Edits to a nanobody directed against a transcriptional regulator

The target was a transcriptional regulator, or possibly one domain of it: MAALNAVAKRIHNVSPDPVQLTLDDGSTAVYRMHSTEFFQQEFQAEGERVDEADAEYRLITSEDNESVLIGRSGADEDGWTMVGEVTEAVRDEG

The starting binder was a nanobody (VHH): EVQLVESGGGVVQPGGSLRLSCVASRIIIKNLVVAWYRQTPGNQRDWLATILNNGRTTYADSVKGRFTVSRDNAKNTVYLQMNSLRPEDTALYYCRDLFNGYWGQGTLVTVSS

The two are predicted to dock like this:
């Protein structure tokens, strides 16, 4: 079996507990993923940012399995737009 | 409704070039992650290239060095420039918005002498 993306694996292992994600722009926030799954090496997750109402976030692995991409859909938006790449994931020590 | 529409396919000789277009409607393309795929009959779609919202690009090994993905935000379009085409590049080519999962109808590229 091909290796799983390390960031995706951490998100999967912490969820549904809150996870602190760091994005490629250096920003950090706490998320709670209400679903996570692997299909072979492909990762998907959906959840919310704990300090933001009325927006949903989706995480997917890139096609080359090198990155975890994060997208956002606000309350009145039709679909997701990319907001960054996740470079680090750690359990929120809360 | 969000749509992606591919165009630019056609018949070309081996060694030739084509540029495919992926035009978005009802969504701003710079906010998307767009990838190109191709499919031959009876096979799964093969990933070729991806362009991220920040402009970073990645390529499958099979096309690296021959294909280039780019974006023109003023035209709300992503391009796939295909150079040094070979008969095995003959396929139906699709663009896809990775987060939303929308596919276009495809544009046919035929490489034959």
């Amino acid at each position: 079996m091909a290796a799983l993306n390390a960031v995706a694996k951490r998100i999967h292992n912490v969820s549904p507990d809150p996870v602190q994600l760091t994005l490629d722009d250096g920003s950090t926030a706490v998320y709670r993923m209400h679903s996570t799954e692997f299909f072979q090496q492909e990762f998907q997750a959906e959840g919310e940012r704990v300090d933001e109402a009325d927006a949903e976030y989706r995480l997917i692995t890139s096609e080359d399995n090198e990155s975890v991409l994060i997208g956002r859909s606000g309350a009145d938006e039709d679909g997701w737009t990319m907001v960054g790449e996740v470079t680090e994931a750690v359990r929120d020590e809360g | 409704e969000v749509q992606l529409v591919e165009s630019g396919g056609g018949v070309v000789q081996p060694g030739g070039s084509l540029r495919l277009s992926c035009v978005a409607s009802r969504i701003i393309i710079k906010n998307l992650v767009v990838a190109w795929y191709r499919q031959t009959p009876g096979n799964q779609r093969d990933w070729l290239a991806t362009i991220l919202n920040n402009g970073r690009t990645t390529y499958a090994d099979s096309v690296k060095g021959r294909f280039t993905v780019s974006r023109d935000n003023a035209k709300n379009t992503v391009y796939l420039q295909m150079n040094s085409l070979r008969p095995e590049d003959t396929a139906l080519y699709y663009c896809r918005d990775l987060f939303n999962g929308y596919w276009g109808q495809g544009t046919l590229v035929t490489v034959s002498s």

The site comprised target strand residues Arg58, Ile60, Leu69 to Gly71 and Trp80 to Glu85, with Asp24, Glu63, Asp64, Ser67 and Gly79 in loops. Numbering runs sequentially along each chain and follows no antibody scheme. All structures were computed, and every reported effect rests on an assessment of the predicted interface rather than on measurement.

In the starting model, the binder's three complementarity-determining regions (CDRs) converged on target Met82, which met Asn31 and Val33 of CDR1, Leu52 and Asn53 of CDR2, and Phe99 of CDR3. Binder Arg56 and Asn100 made polar contacts on either side, while framework Tyr37 and Trp47 lay against the target loop bearing Glu63 and Asp64. Each candidate was made from, and compared with, the best design up to that point, called the parent sequence.

Candidate 1. With Val33Trp in CDR1 and Leu52Ile in CDR2, the predicted grip on the target was far looser than before. Both original residues had rested on target Leu69 and Met82, and the variant could not be placed reliably. The large indole may have crowded this shared patch, although the altered branching at position 52 could also have contributed.

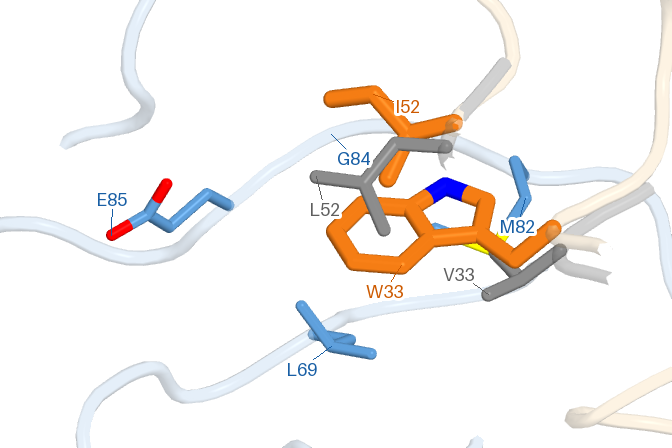
Val33Trp and Leu52Ile near target Leu69, Met82 and Glu85, with old side chains in gray, new ones in orange and target residues in blue. In every panel, a dashed line is a polar contact in that particular model; the text counts only contacts that most of the models share.

Candidate 2. Computationally, the binder carrying Val33Ile alone bound very unfavorably compared with the parent sequence. No dependable complex emerged. Isoleucine keeps valine's hydrophobic character and adds just one carbon, which suggested that there was little spare room against target Leu69 and Met82.

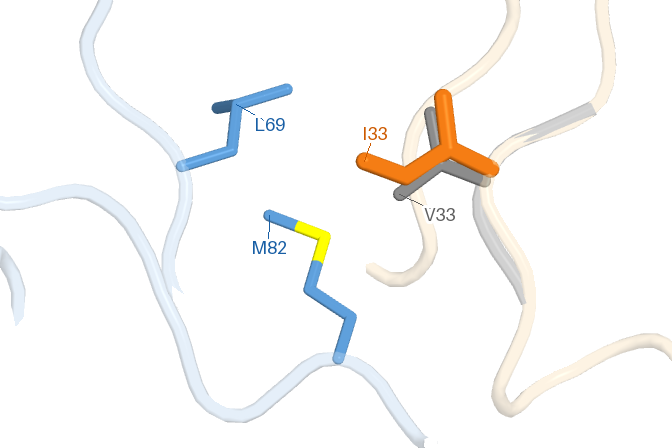
Val33Ile beside target Leu69 and Met82.

Candidate 3. Asn54Ala, in CDR2, was predicted to make essentially no difference. The asparagine had only grazed target Asp24, and alanine made no persistent contact, so the amide apparently contributed little in this background. The parent sequence was retained.

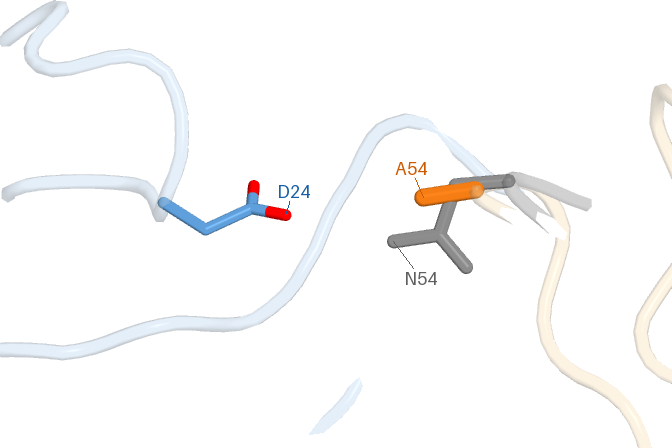
Asn54Ala near target Asp24.

Candidate 4. Adding Leu52Phe and Phe99Pro was expected to make binding much weaker. Phe99 had lain against target Arg58, Ile60, Leu69, Ile70, Gly71, Trp80 and Met82, with a backbone hydrogen bond to Arg58. The variant's position was uncertain. Proline would cover less of this surface and constrain CDR3, while a ring at binder position 52 might crowd target Leu69 and Met82.

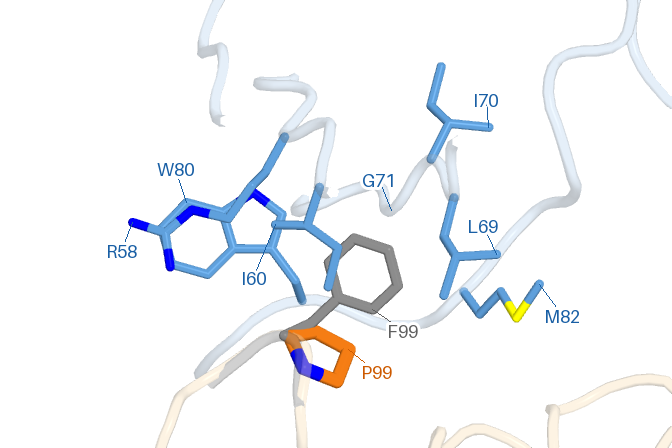
Phe99Pro, with the variant laid onto the earlier design's pose, among target Arg58, Ile60, Leu69, Trp80 and Met82.

Candidate 5. The variant with Leu52Pro and, in CDR3, Leu98Phe was predicted to engage the target far less strongly than the parent sequence did. Leu52 had covered target Leu69, Met82 and Glu85, whereas Leu98 had only brushed Ile60 and Glu63. No reliable pose was found, leaving a distorted CDR2 backbone and excess bulk in CDR3 as possible causes.

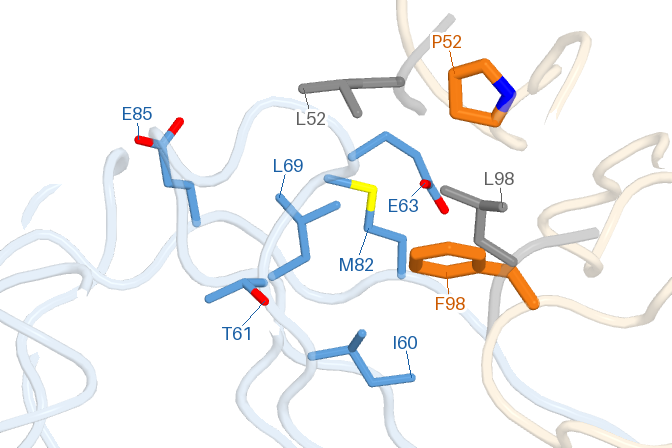
Leu98Phe and Leu52Pro near target Ile60, Glu63, Leu69, Met82 and Glu85.

Candidate 6. Of the parent sequence and the variant with Lys30Ser in CDR1 and Leu52Val, the better predicted binder was the variant, by a wide margin. Neither residue at position 30 touched the target consistently. Val52 stayed on target Met82 but gave up leucine's contacts with Leu69 and Glu85. A shorter side chain may have let the binder seat more comfortably, though the edits were not tested separately. Both were carried forward.

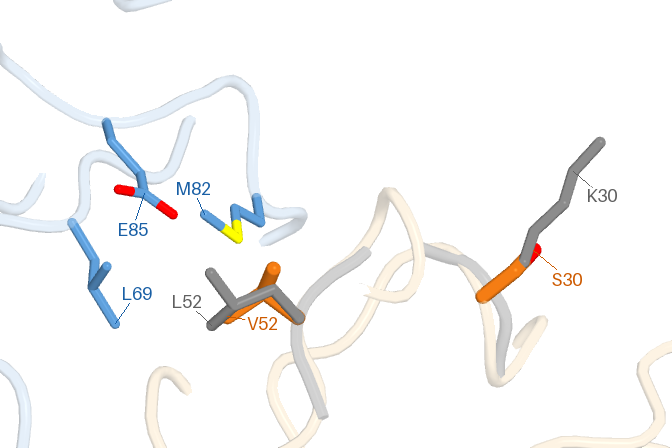
Leu52Val and Lys30Ser, with target Leu69, Met82 and Glu85.

Candidate 7. With Asn53His and Phe99Arg, the modelled grip was much looser than before. Asn53 had rested on target Met82 and hydrogen-bonded to its backbone, a geometry that a histidine ring might not reproduce. Arginine would bring a charge into the largely nonpolar patch occupied by Phe99, close to target Arg58. With no trustworthy pose, both explanations remained conjectural.

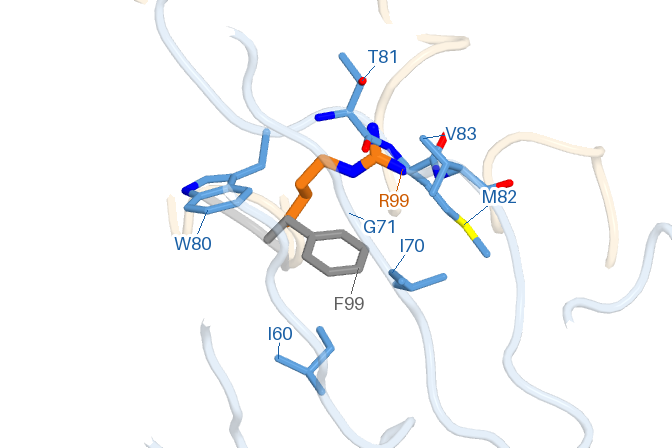
Phe99Arg, with the variant superimposed on the earlier design's pose, near target Ile60, Ile70, Trp80 and Met82.

Candidate 8. Computationally, the binder carrying Phe99Leu and Asn100Asp bound unfavorably compared with the parent sequence. Leu99 kept the backbone hydrogen bond to target Arg58 and packing on Ile60, Gly71, Trp80 and Met82, but no longer packed against Arg58, Leu69 or Ile70. Asp100 still touched target Trp80, but lost asparagine's hydrogen bond to its backbone and the contact with Gly79. Binder Val2 newly met target Asp78. Aspartate's side chain cannot donate a hydrogen bond as an amide does, which may explain the decline.

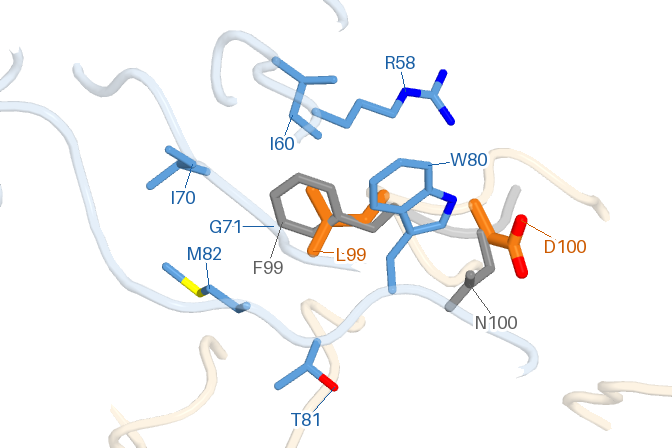
Phe99Leu and Asn100Asp among target Arg58, Ile60, Gly71, Trp80 and Met82.

Candidate 9. Arg56Glu in CDR2 together with Asn100Phe was a probable severe impairment in the prediction. Binder Arg56 had formed a salt bridge with target Glu85, and glutamate would put like charges together. Phenylalanine lacked the amide with which Asn100 could bond to the target Trp80 backbone. Either change could have accounted for the absence of a settled pose.

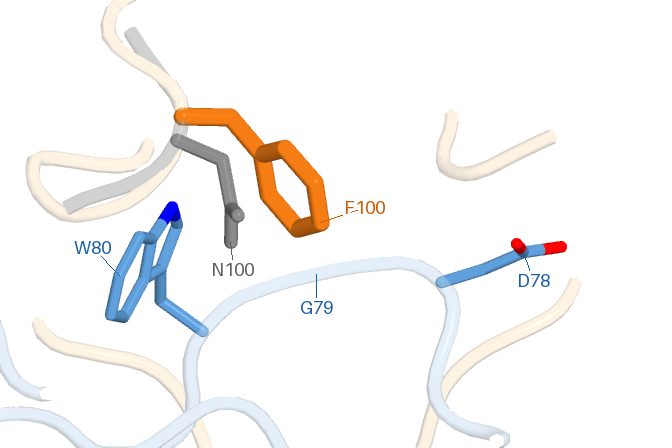
Asn100Phe, with the variant placed on the earlier design's pose, beside target Asp78, Gly79 and Trp80.

Candidate 10. Adding Arg56Ile and Asn100Val was expected to weaken binding greatly. Again the binder could not be positioned with confidence. These nonpolar side chains could supply neither the salt bridge to target Glu85 nor the hydrogen bond to Trp80, suggesting that at least one polar contact mattered even without charge repulsion.

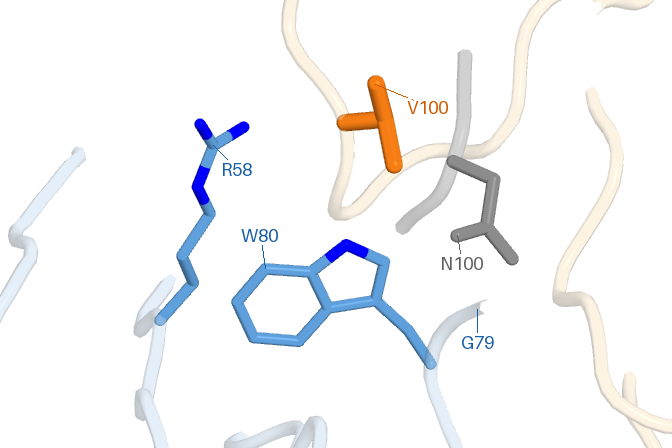
Asn100Val near target Arg58, Gly79 and Trp80.

Candidate 11. The Phe99Arg and Asn100Tyr variant was modelled as engaging the target far less strongly than the parent sequence did. Its placement was unresolved. Charge at position 99 probably suited target Ile60 and Met82 poorly, and tyrosine's hydroxyl would lie too far out to stand in readily for the short amide at target Trp80.

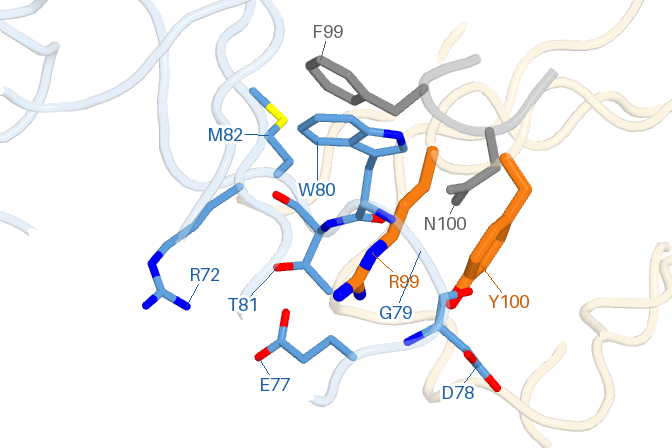
Phe99Arg and Asn100Tyr, with the variant overlaid on the earlier design's pose, near target Asp78, Gly79, Trp80 and Met82.

Candidate 12. Between the parent sequence and the variant with Asn53Lys and Phe99Ile, the prediction heavily favored the parent. No convincing complex formed in the model. A long, flexible lysine might miss the target Met82 backbone that Asn53 had reached. Isoleucine kept position 99 hydrophobic, but branching near the backbone may have fitted the patch poorly.

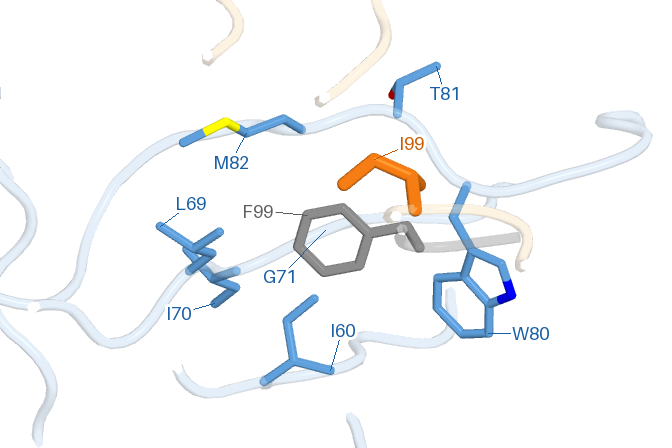
Phe99Ile, with the variant laid onto the earlier design's pose, among target Ile60, Leu69, Ile70, Trp80 and Met82.

Candidate 13. With Leu98Phe and Phe99Glu, the computed grip was far looser than before. Leu98 had made only glancing contact with target Ile60, whereas Phe99 had been extensively packed. Shielding a carboxylate from water in that patch would be costly, but without a dependable pose the added ring at position 98 could not be excluded as a cause.

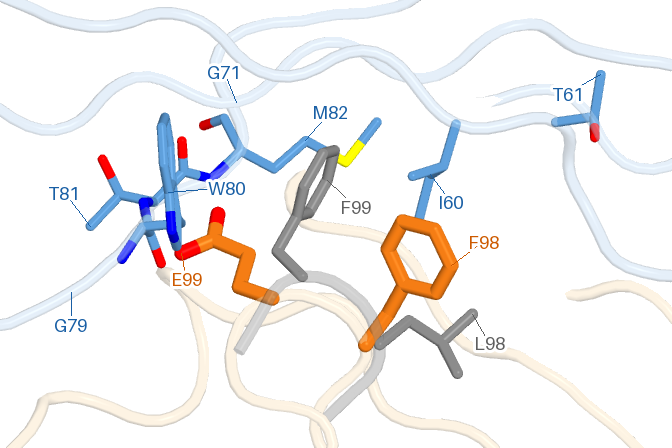
Phe99Glu and Leu98Phe, with the variant set on the earlier design's pose, near target Ile60, Gly71, Trp80 and Met82.

Candidate 14. Computationally, the binder carrying Val33Ala bound favorably compared with the parent sequence. Valine had pressed on target Leu69 and Met82, while alanine only skimmed Met82, and binder Asn54 gained a hydrogen bond to target Asp24. Taken with the isoleucine result, this suggested that less bulk at position 33 let the surrounding loops settle better. The edit was carried forward.

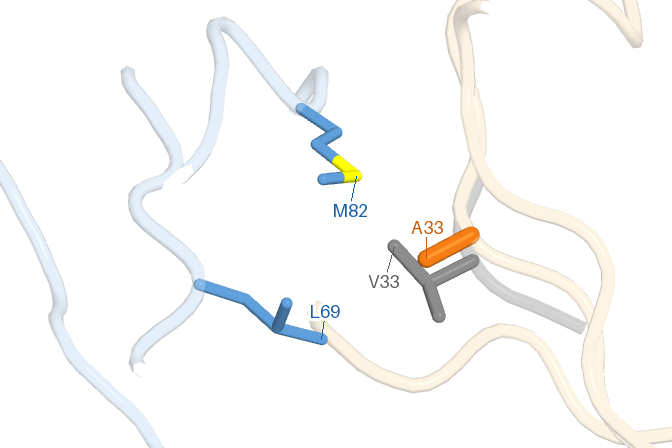
Val33Ala beside target Leu69 and Met82.

Candidate 15. Asn54Ser together with Phe99Leu was a probable improvement in the prediction. Ser54 exchanged the hydrogen bond to target Asp24 for a faint contact. Leu99 kept the backbone bond to target Arg58 and packed against Arg58, Ile60, Ile70, Gly71 and Met82, losing Leu69 and Trp80. The contacts did not explain the gain. Leucine was evidently acceptable here, which cast suspicion on Asp100 in candidate 8, although the backgrounds differed. Both edits entered the parent sequence.

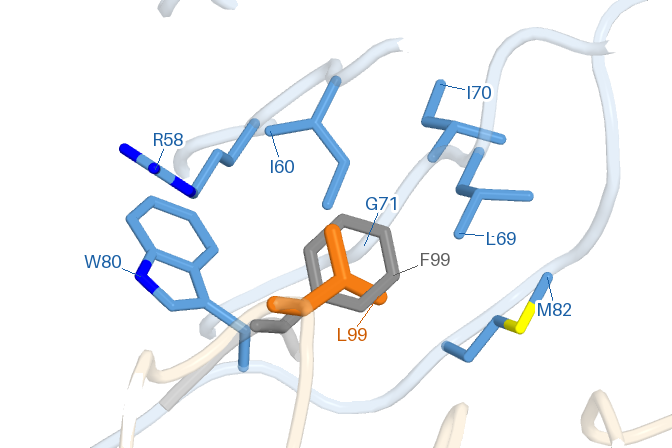
Phe99Leu among target Arg58, Ile60, Leu69, Ile70, Gly71, Trp80 and Met82.

Candidate 16. Adding Asn53Ile and Leu99Asn was expected to make binding much weaker. The model gave no firm placement. Isoleucine removed the group that could bond to the target Met82 backbone, while asparagine put a polar amide against target Ile60 and Ile70. Each position thus plausibly received the chemistry better suited to the other.

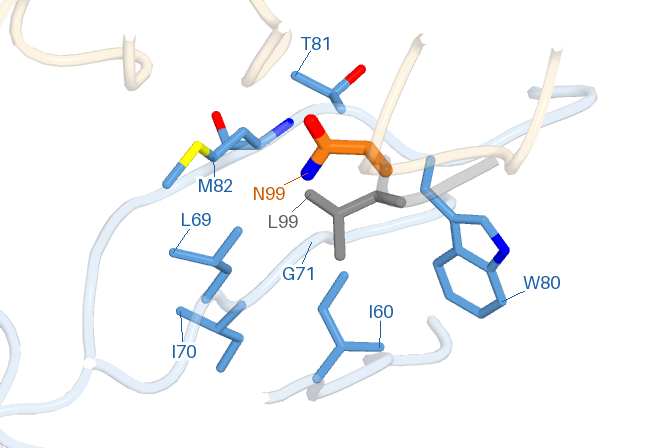
Leu99Asn, with the variant superimposed on the earlier design's pose, near target Ile60, Ile70, Trp80 and Met82.

Candidate 17. The variant with Leu32Tyr and Ala33Pro, both in CDR1, was predicted to engage the target far less strongly than the parent sequence did. Leu32 had lightly touched target Trp80 and Met82, whereas Tyr32 lay on Thr81. Pro33 firmed up alanine's marginal contacts with target Leu69 and Met82, and binder Arg56 hydrogen-bonded to target Ser67. These added contacts did not account for the loss, which may have reflected renewed crowding or strain in CDR1.

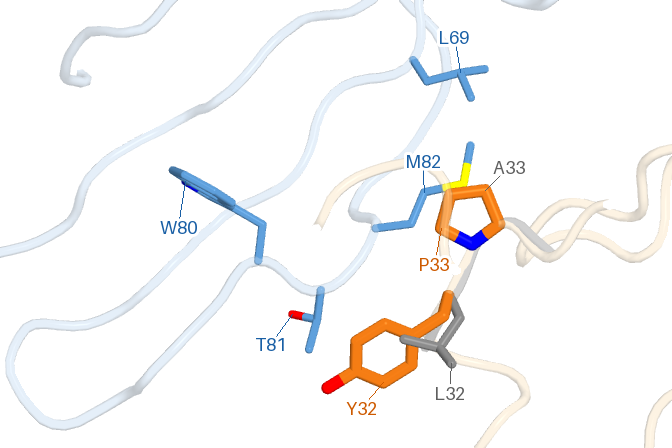
Leu32Tyr and Ala33Pro beside target Leu69, Trp80, Thr81 and Met82.

Candidate 18. Of the parent sequence and the Val52Asn variant, the better predicted binder was the parent, by far. Asparagine kept valine's contact with target Met82 and added a hydrogen bond to Glu85. That bond perhaps failed to repay the cost of partly burying an amide against methionine.

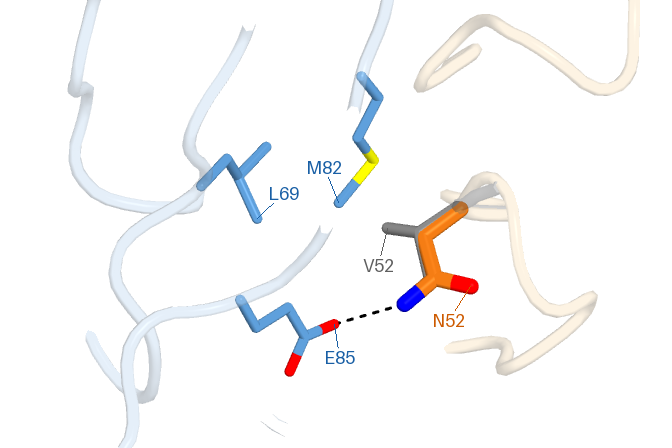
Val52Asn near target Leu69, Met82 and Glu85.

Candidate 19. With Asn53Leu and Asn100Tyr, the predicted grip was much looser than before. The two asparagines had hydrogen-bonded to the backbone of target Met82 and Trp80, respectively. No reliable pose remained, consistent with a need for at least one of these short amides along the strand.

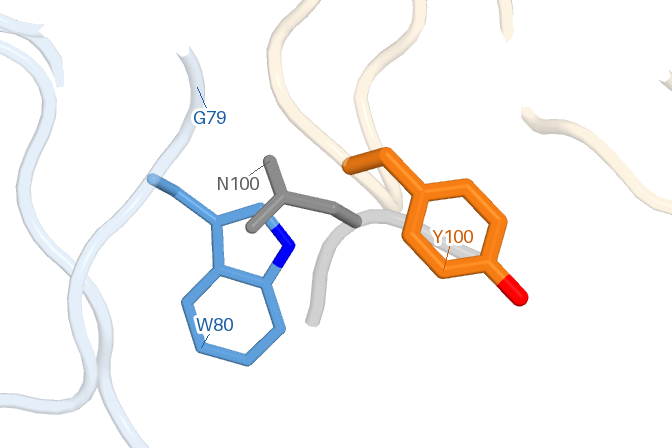
Asn100Tyr beside target Gly79 and Trp80.

The best design overall was candidate 15, carrying Lys30Ser, Val33Ala, Leu52Val, Asn54Ser and Phe99Leu. It was predicted to bind far better than the starting nanobody, through a confidently modelled interface.

Its sequence was: EVQLVESGGGVVQPGGSLRLSCVASRIIISNLAVAWYRQTPGNQRDWLATIVNSGRTTYADSVKGRFTVSRDNAKNTVYLQMNSLRPEDTALYYCRDLLNGYWGQGTLVTVSS

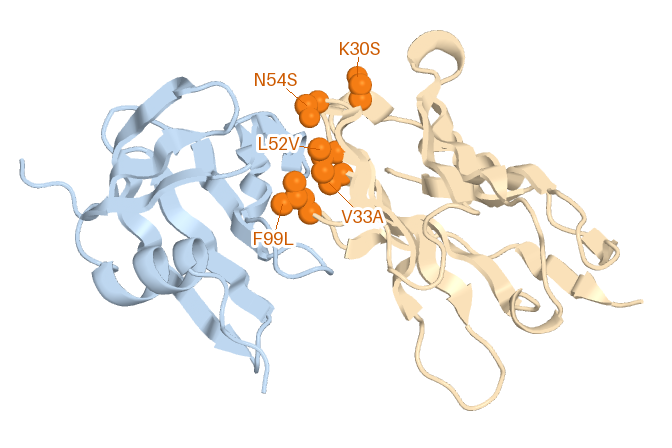
The whole final complex, with the target in pale blue, the binder in pale orange and side chains that differ from the start as orange spheres.

The predictions favored a binder that surrounded target Met82 with modestly sized nonpolar side chains: alanine at position 33, valine at 52 and leucine at 99, the last also covering target Ile60 and Ile70. Phenylalanine also served at 99. Around this center, the favored design retained hydrogen bonds to the target backbone, from the main chain of binder Asn31 and from Asn53 to Met82, and from Asn100 to Trp80. Binder Arg56 paired with target Glu85, and framework Tyr37 and Trp47 held the Glu63 loop, although neither these two nor Asn31 was varied.

Single edits argued most directly against extra bulk at binder position 33 and a polar amide at 52. Paired edits, with less certain attribution, argued against charged or polar residues, proline or isoleucine at 99, and against replacing Asn53, Arg56 or Asn100. Overall, the predictions favored an uncrowded fit around target Met82 with these polar contacts intact, and additional contacts alone did not signal a better design.